The starting design, a 92-residue minibinder, lay with its β-sheet across a glycine- and alanine-rich helix of the target and a long loop reaching around the start of that helix. The target was a Bacillota protein annotated as Mucin-2 (MUC-2), or possibly one domain of it. Every structure here, and every gain, loss or tie, was computed rather than measured.

Target sequence: MLPIHLILSGPQEAPYPNGGDEAYWMGQVAGALAAHLHAGGLSLAWGLPQGADGFTLALSSQASPPQREGRQKGPALLWRPGDALGRRAAEAIAFQLAQVYPQPELITLEEAPLESLPGPGVAVYLLYRDNPQDEAWLARSAGAAGKALAQGLGSLDG

Starting binder: MFDYEPQKILSSFIKKDATEEEIKEKVLEVAEDYFEKNEGIKDVKIYDFYILKESTKPGSSKKGKLVFVFIEGKKDGESVDRAAFVYLEIEN

Backbone model:
């Protein structure tokens, strides 16, 4: 298995409506992810890999455009066209998130350029931070979300 | 496999210009007290930790350092491992 790298790719100072910022909430998810990878015998490197020598998970929230503020919700998993490992990670993570997200049918999977990733990887938009139900879900479930990310990554071949 | 359950974030304070050693010492103090009182774990040692980017927790206007930590200790003569979060609010 390639070494797993994590980046927190969202706007780290962006506030959440009910308190805290992107750095705070995604930091909790990241810590839970690290703990569960460690429990499964895997280590997490922080920051982008050098070249294509590692697999990157980019973790972020997202926000609706102003005209649709509060109206979108649900995790989104993105991978680059042609990135078979990224696609497998996205599908595995989506399966695990479906166990802990209240409306699993809203979890989306799609291809995206992901130009900032140096090699194989997945972008995880864990929630819409401007949606009240998503924010409430994260507040009670950051640990479970991190576990789901770890379980998805750990299910890639050994 | 470790049994990792969602944990309440342990809280304390740290001075603005604290060194990494001072942060680690404060984290150990907080984690040791918590795990001894709540789980009966003694001889707590940190074997790894991550100081995450400065952040603002709900209900605060001040920045803090969210620290993720792996600890080991002894419970009833057996070695145990745990993970915890410690949020250190920065004091000026």
């Amino acid at each position: 298995m390639l070494p797993i790298h994590l980046i927190l790719s969202g706007p780290q100072e962006a506030p959440y409506p009910n308190g805290g910022d992107e750095a705070y909430w995604m930091g909790q998810v990241a810590g839970a992810l690290a703990a569960h990878l460690h429990a499964g015998g895997l280590s997490l490197a922080w920051g982008l890999p050098q070249g294509a020598d590692g697999f990157t998970l980019a973790l972020s929230s997202q926000a609706s455009p102003p005209q649709r503020e509060g109206r979108q919700k649900g995790p989104a998993l993105l991978w680059r066209p042609g990135d078979a490992l990224g696609r497998r990670a996205a599908e595995a993570i989506a399966f695990q998130l479906a166990q802990v997200y209240p409306q699993p049918e809203l979890i989306t999977l799609e291809e995206a350029p992901l130009e900032s990733l140096p090699g194989p990887g997945v972008a995880v938009y864990l929630l819409y931070r401007d949606n009240p139900q998503d924010e409430a879900w994260l507040a009670r479930s950051a640990g479970a979300a991190g576990k789901a990310l770890a379980q998805g990554l750990g299910s890639l071949d050994g | 496999m470790f049994d990792y359950e969602p944990q309440k974030i342990l809280s304390s304070f740290i001075k603005k210009d604290a060194t990494e050693e001072e942060i680690k010492e404060k984290v150990l103090e907080v984690a040791e007290d918590y795990f001894e009182k709540n789980e009966g774990i003694k001889d707590v040692k940190i074997y790894d930790f991550y100081i995450l980017k400065e952040s603002t927790k709900p209900g605060s206007s001040k920045k803090g350092k969210l620290v993720f930590v792996f600890i080991e200790g002894k419970k009833d003569g057996e070695s145990v491992d745990r993970a915890a979060f410690v949020y250190l609010e920065i004091e000026n």

From the sheet, the binder's Leu66, Phe68, Phe70 and Phe85 covered the target helix between Gly27 and His38, while its Tyr50 and Leu52 leaned on the target's nearby Trp46. In the binder's long loop, Thr56 hydrogen-bonded through its backbone to target Asp21, Lys63 formed a salt bridge with the same aspartate, and Pro58 nestled against target Tyr24 and Trp25. At the far end of the helix, binder Phe2 and Tyr4 rested on the stretch from Ala32 to Ala39.

Trial 1, F2L, made no real difference to the calculation. In the binder's N-terminal loop, the phenylalanine had touched target Ala39, and the leucine reached both Ala39 and His38. The added contact brought no advantage, so the starting design remained the incumbent, the best design so far.

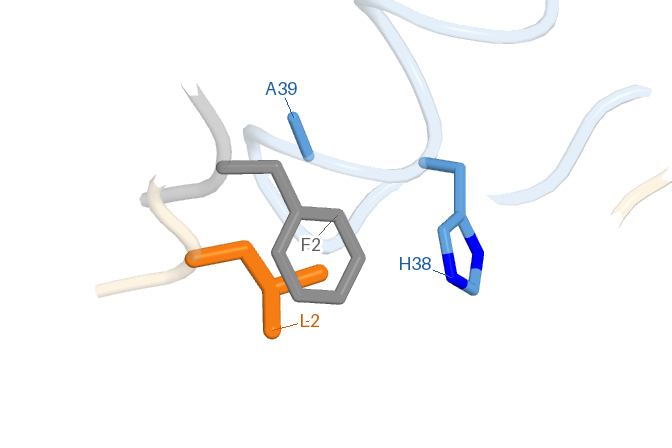
F2L beside target His38 and Ala39, with the old side chain in gray, the new one in orange and target residues in blue. Throughout, dashed lines are the polar contacts of just the one model drawn; some don't hold up in repeat predictions, and the text doesn't count them.

Trial 2, L66I, was also neutral. Moving the branch point of this side chain on the third strand shifted its contact from target Gly27 to Tyr24. That appeared to be an even trade, and Leu66 stayed.

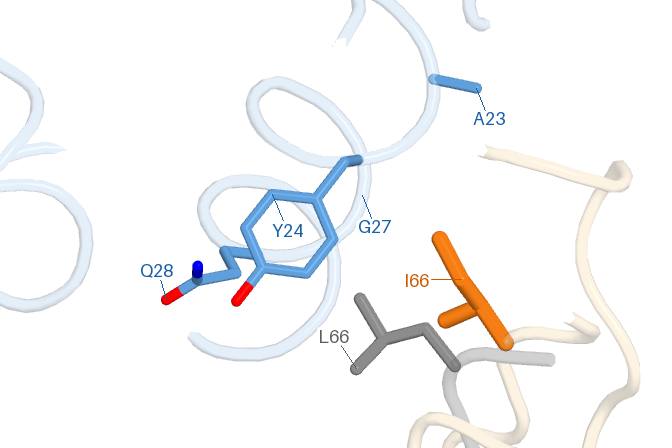
L66I with target Ala23, Tyr24, Gly27 and Gln28.

In trial 3, P58L was strongly disfavored by the calculation. The proline had fitted against target Gly19, Gly20, Tyr24 and Trp25, whereas the leucine variant could not be placed on the target with any confidence. Proline's compact ring may have both suited that niche and held the loop in shape, though without a reliable structure the cause remained uncertain.

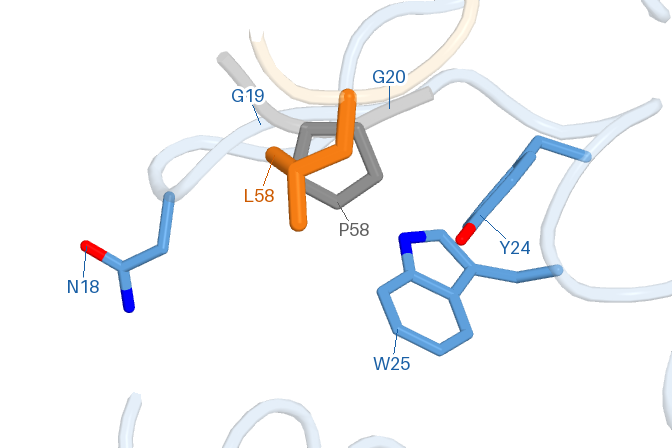
P58L with target Asn18, Gly19, Gly20, Tyr24 and Trp25.

Trial 4, S55A, came out level with the incumbent and was not kept. Alanine lay against target Ala23 and Tyr24 as the loop serine had, while binder Leu52 slipped off target Gly27. The serine hydroxyl seemed dispensable.

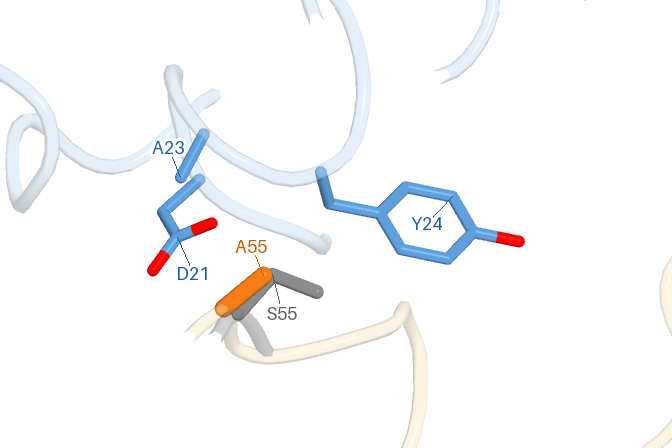
S55A with target Asp21, Ala23 and Tyr24.

In trial 5, F70I was favored by the calculation and entered the incumbent. On the third strand, the phenylalanine had covered target Ala35 and His38. Isoleucine kept only His38, and binder Tyr47 lost its hydrogen bond to that histidine, so the contacts did not explain the gain. A smaller, β-branched residue may simply have suited this strand position better.

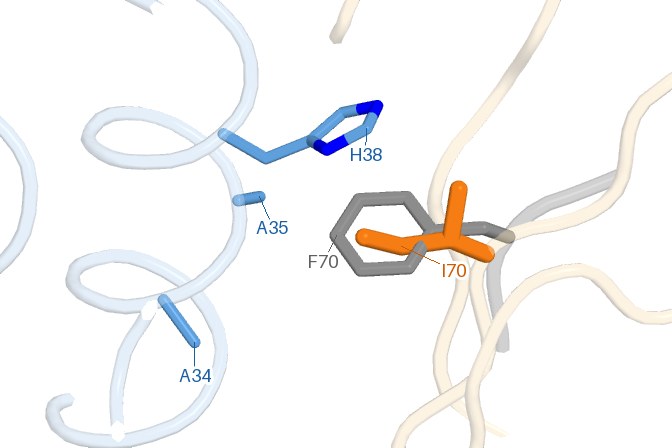
F70I with target Ala34, Ala35 and His38.

Trial 6, Y50G, was heavily disfavored. The tyrosine on the second strand had rested against target Trp46, which glycine hardly reached. Removing the ring probably left part of the large indole surface uncovered, and glycine's flexibility may also have loosened the strand.

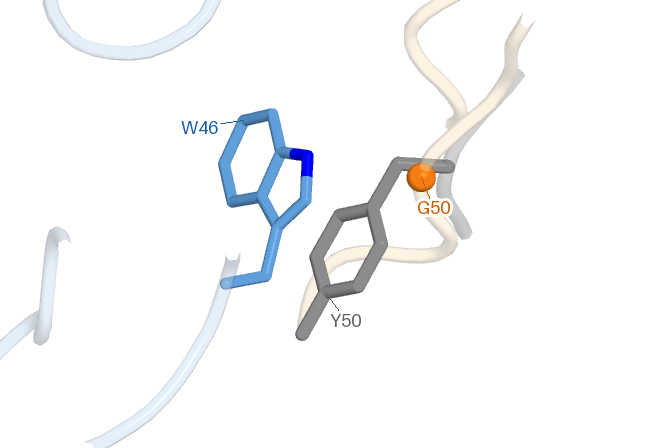
Y50G with target Trp46.

F85H, in trial 7, was favored by the calculation and was carried forward with F70I. Histidine on the fourth strand preserved the phenylalanine's contacts with target Gln28 and Gly31 and added a hydrogen bond to the backbone of Gly27. Glycine leaves a helix's main chain unusually accessible, so a flat ring with a polar edge plausibly made better use of this surface.

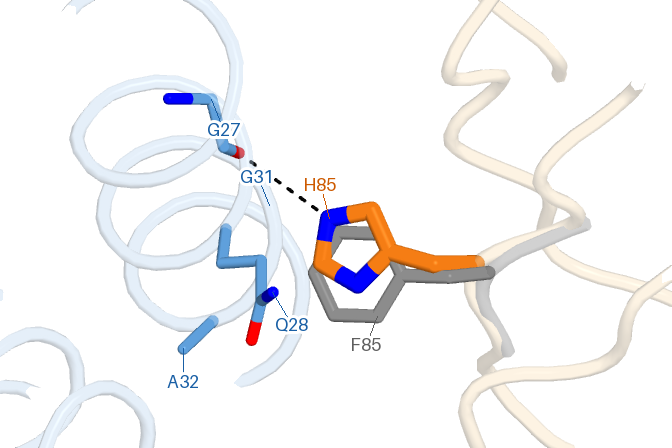
F85H with target Gly27, Gln28, Gly31 and Ala32.

Trial 8 introduced L52Y, which the calculation favored. Leucine, at the start of the long loop, had touched target Gly27 and Trp46. Tyrosine held both, extended to Leu8, and hydrogen-bonded to the backbone of Gly27 and Gly31. Elsewhere, binder Leu66 picked up target Tyr24, and the salt bridge from binder Lys63 to target Asp21 disappeared. The tyrosine's reach and hydroxyl apparently outweighed that loss, and the incumbent now carried L52Y/F70I/F85H.

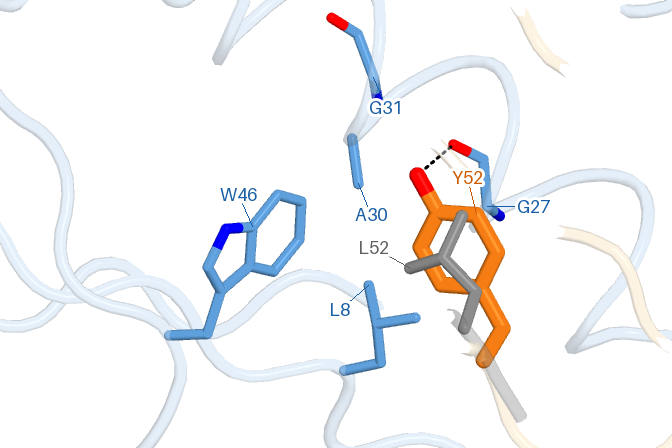
L52Y with target Leu8, Gly27, Ala30, Gly31 and Trp46.

Trial 9, Q7E, left the estimate essentially unchanged. The glutamine in the N-terminal loop had only grazed target Gln28 and Ala32, and the glutamate only grazed Gly143, so the new charge had little to engage. Binder Tyr4 recovered a contact with target Ala35 that had lapsed along the way, but the incumbent stood.

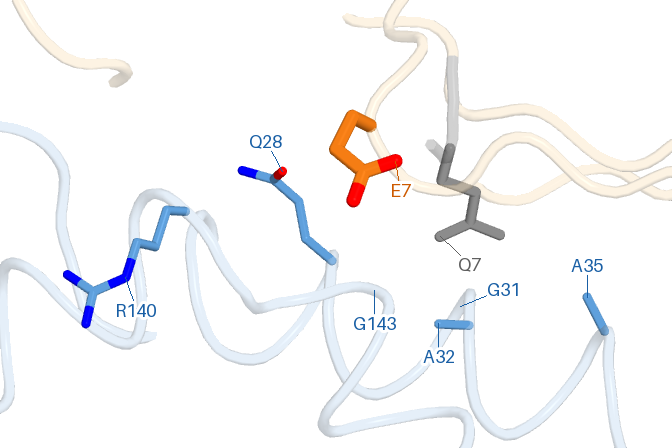
Q7E with target Gln28, Gly31, Ala32, Ala35, Arg140 and Gly143.

In trial 10, E54K was disfavored by the calculation. Neither side chain at this loop position did more than brush target Asp21 and Ala23, and binder Tyr4 again gained target Ala35. These contacts did not account for the setback. Reversing the charge might have disturbed the binder's own lysine-rich loop.

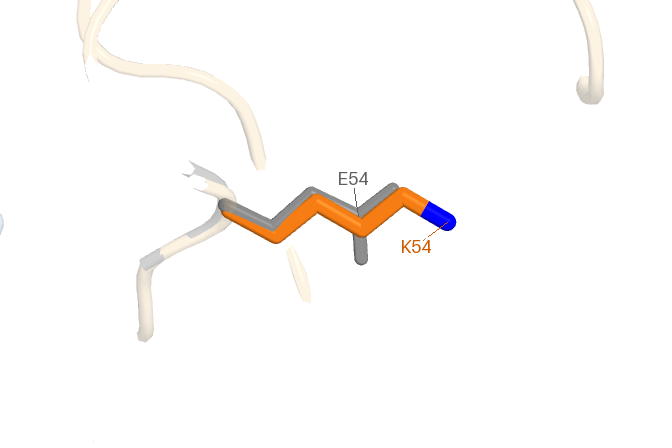
E54K, with no target residue near enough to be drawn.

Trial 11, F68M, was likewise disfavored. From the third strand, the phenylalanine had by now spanned target Gly31, Ala34, Ala35 and Trp46. Methionine retained Gly31 and Trp46 but let go of the alanines, suggesting that a thin, flexible chain covered this shallow patch less well than a broad ring.

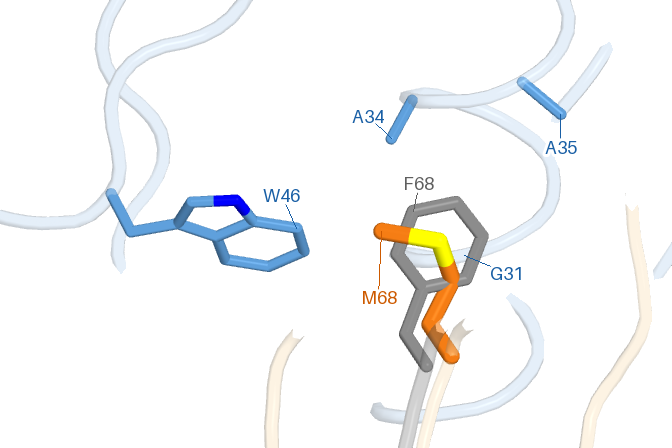
F68M with target Gly31, Ala34, Ala35 and Trp46.

Y50H, in trial 12, was neither favored nor disfavored, and Tyr50 stayed. Histidine lay against target Trp46 as tyrosine had, although binder His85 lost touch with target Gly31. Set beside the glycine result, this implied that position 50 needed a side chain able to cover the tryptophan, and that a smaller ring would serve.

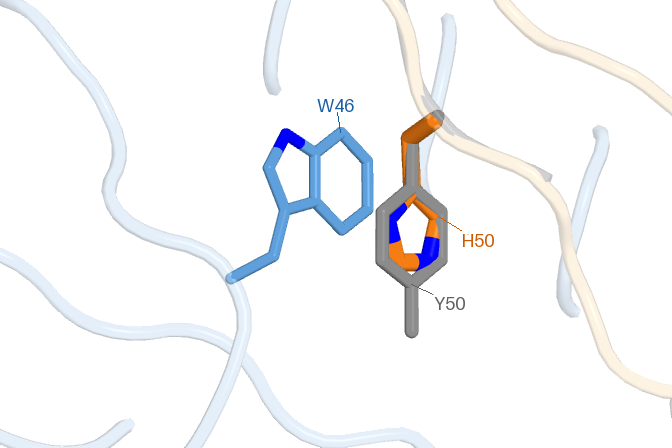
Y50H with target Trp46.

Trial 13, T56N, tied with the incumbent and was set aside. The hydrogen bonds to target Asp21 survived, and binder Tyr4 once more met target Ala35. Because those bonds came from the binder's main chain, exchanging one small polar side chain for another presumably mattered little.

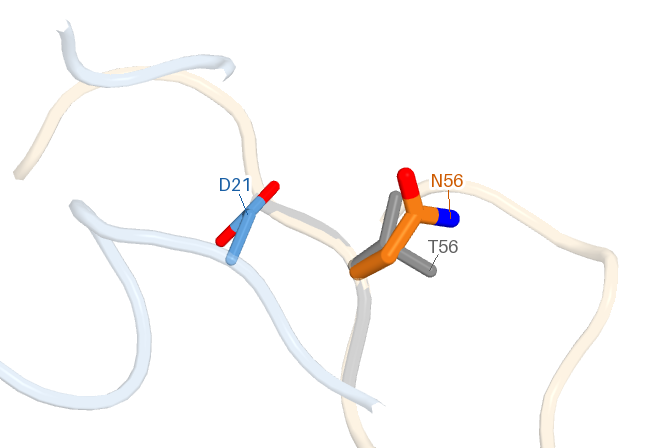
T56N with target Asp21.

In trial 14, F2Y was neutral in the calculation and was not adopted. The incumbent's Phe2 lay across target Ala35, His38 and Ala39, while tyrosine found no lasting contact. Meanwhile binder Tyr4 gained target Ala35, and binder Asp48 hydrogen-bonded to target Trp46. Either these made up the difference or, as the leucine variant also suggested, position 2 had little influence.

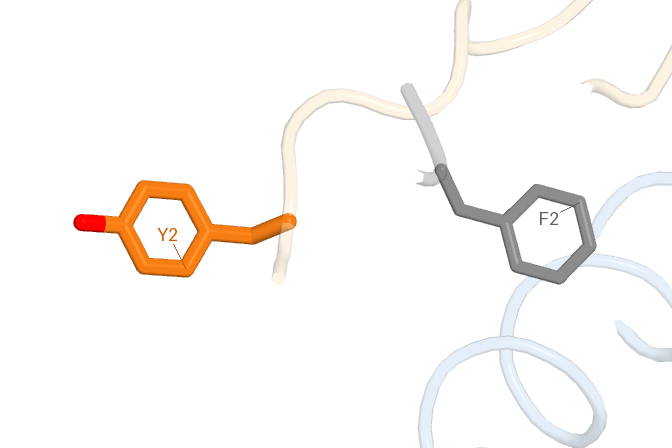
F2Y, with the old binder superposed on the new pose and no target residue near enough to be drawn.

Trial 15, S55N, produced no appreciable change, so serine remained. Asparagine kept the contacts with target Ala23 and Tyr24, and binder Tyr4 again settled on target Ala35. With serine, alanine and asparagine faring alike, this site seemed tolerant of small residues, polar or not.

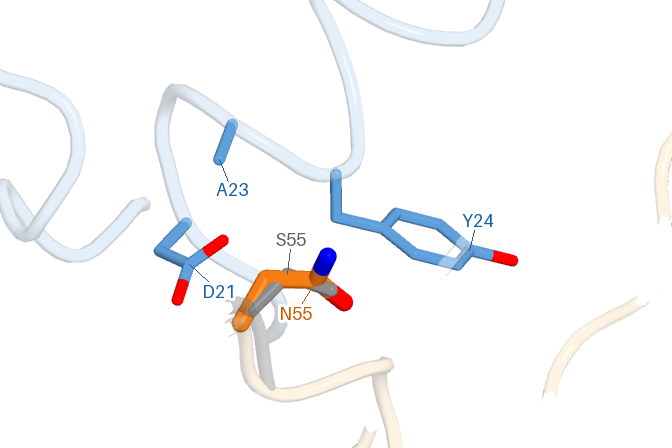
S55N with target Asp21, Ala23 and Tyr24.

Trial 16, F68Y, was disfavored by the calculation. Tyrosine kept the ring's contacts with target Gly31, Ala34, Ala35 and Trp46 and added a hydrogen bond to the Ala35 backbone. Binder Tyr4 and Pro6 also met Ala35 and the Lys63 salt bridge to target Asp21 returned, while binder His85 lost target Gly31. The contacts alone did not explain the result. Burying the hydroxyl may have cost more than its bond repaid, or the extra bulk may have nudged His85 out of place.

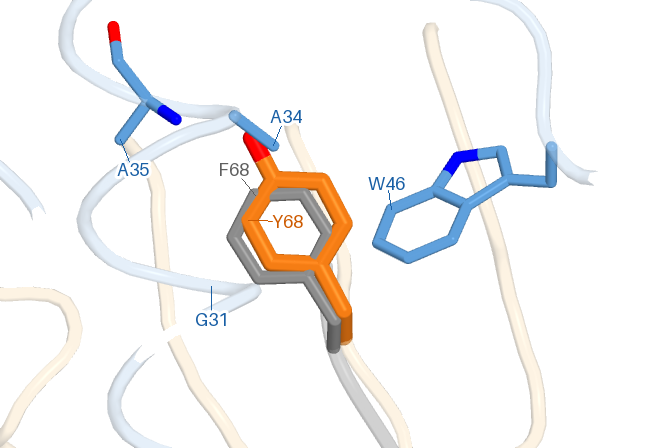
F68Y with target Gly31, Ala34, Ala35 and Trp46.

The best design overall was therefore L52Y/F70I/F85H, which the calculation favored over the start by a wide margin. Its interface was predicted with confidence and also included a hydrogen bond from binder Asp81 to target His38.

Final binder: MFDYEPQKILSSFIKKDATEEEIKEKVLEVAEDYFEKNEGIKDVKIYDFYIYKESTKPGSSKKGKLVFVIIEGKKDGESVDRAAHVYLEIEN

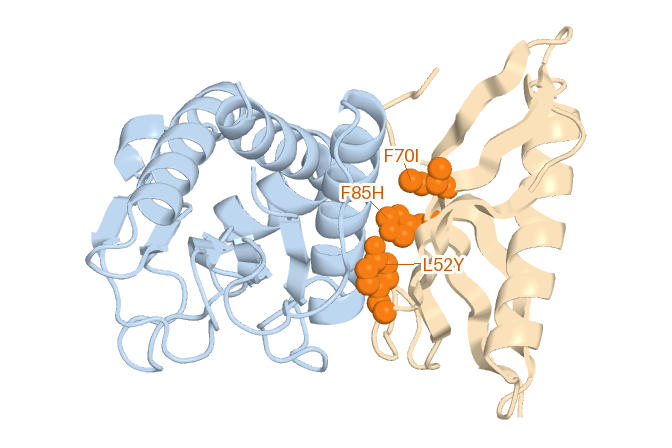
The whole final complex, with the target in pale blue, the binder in pale orange and the side chains changed by L52Y/F70I/F85H as orange spheres.

Against this target, the predictions favored flat rings over the small residues of the helix and against Trp46. Where the target's backbone lay open around Gly27 and Gly31, they preferred rings able to hydrogen-bond, namely binder Tyr52 and His85. Binder position 68 did best with plain phenylalanine, position 50 took tyrosine or histidine, and position 70 did better with isoleucine than phenylalanine beside target His38. The binder's long loop appeared to be anchored by Pro58 and by backbone bonds from position 56 to target Asp21, while the side chains tried at binder positions 2, 7, 55, 56 and 66 made little difference. The predictions argued against replacing Pro58 with leucine or stripping the side chain from position 50 above all, and also against lysine at 54 and methionine or tyrosine at 68.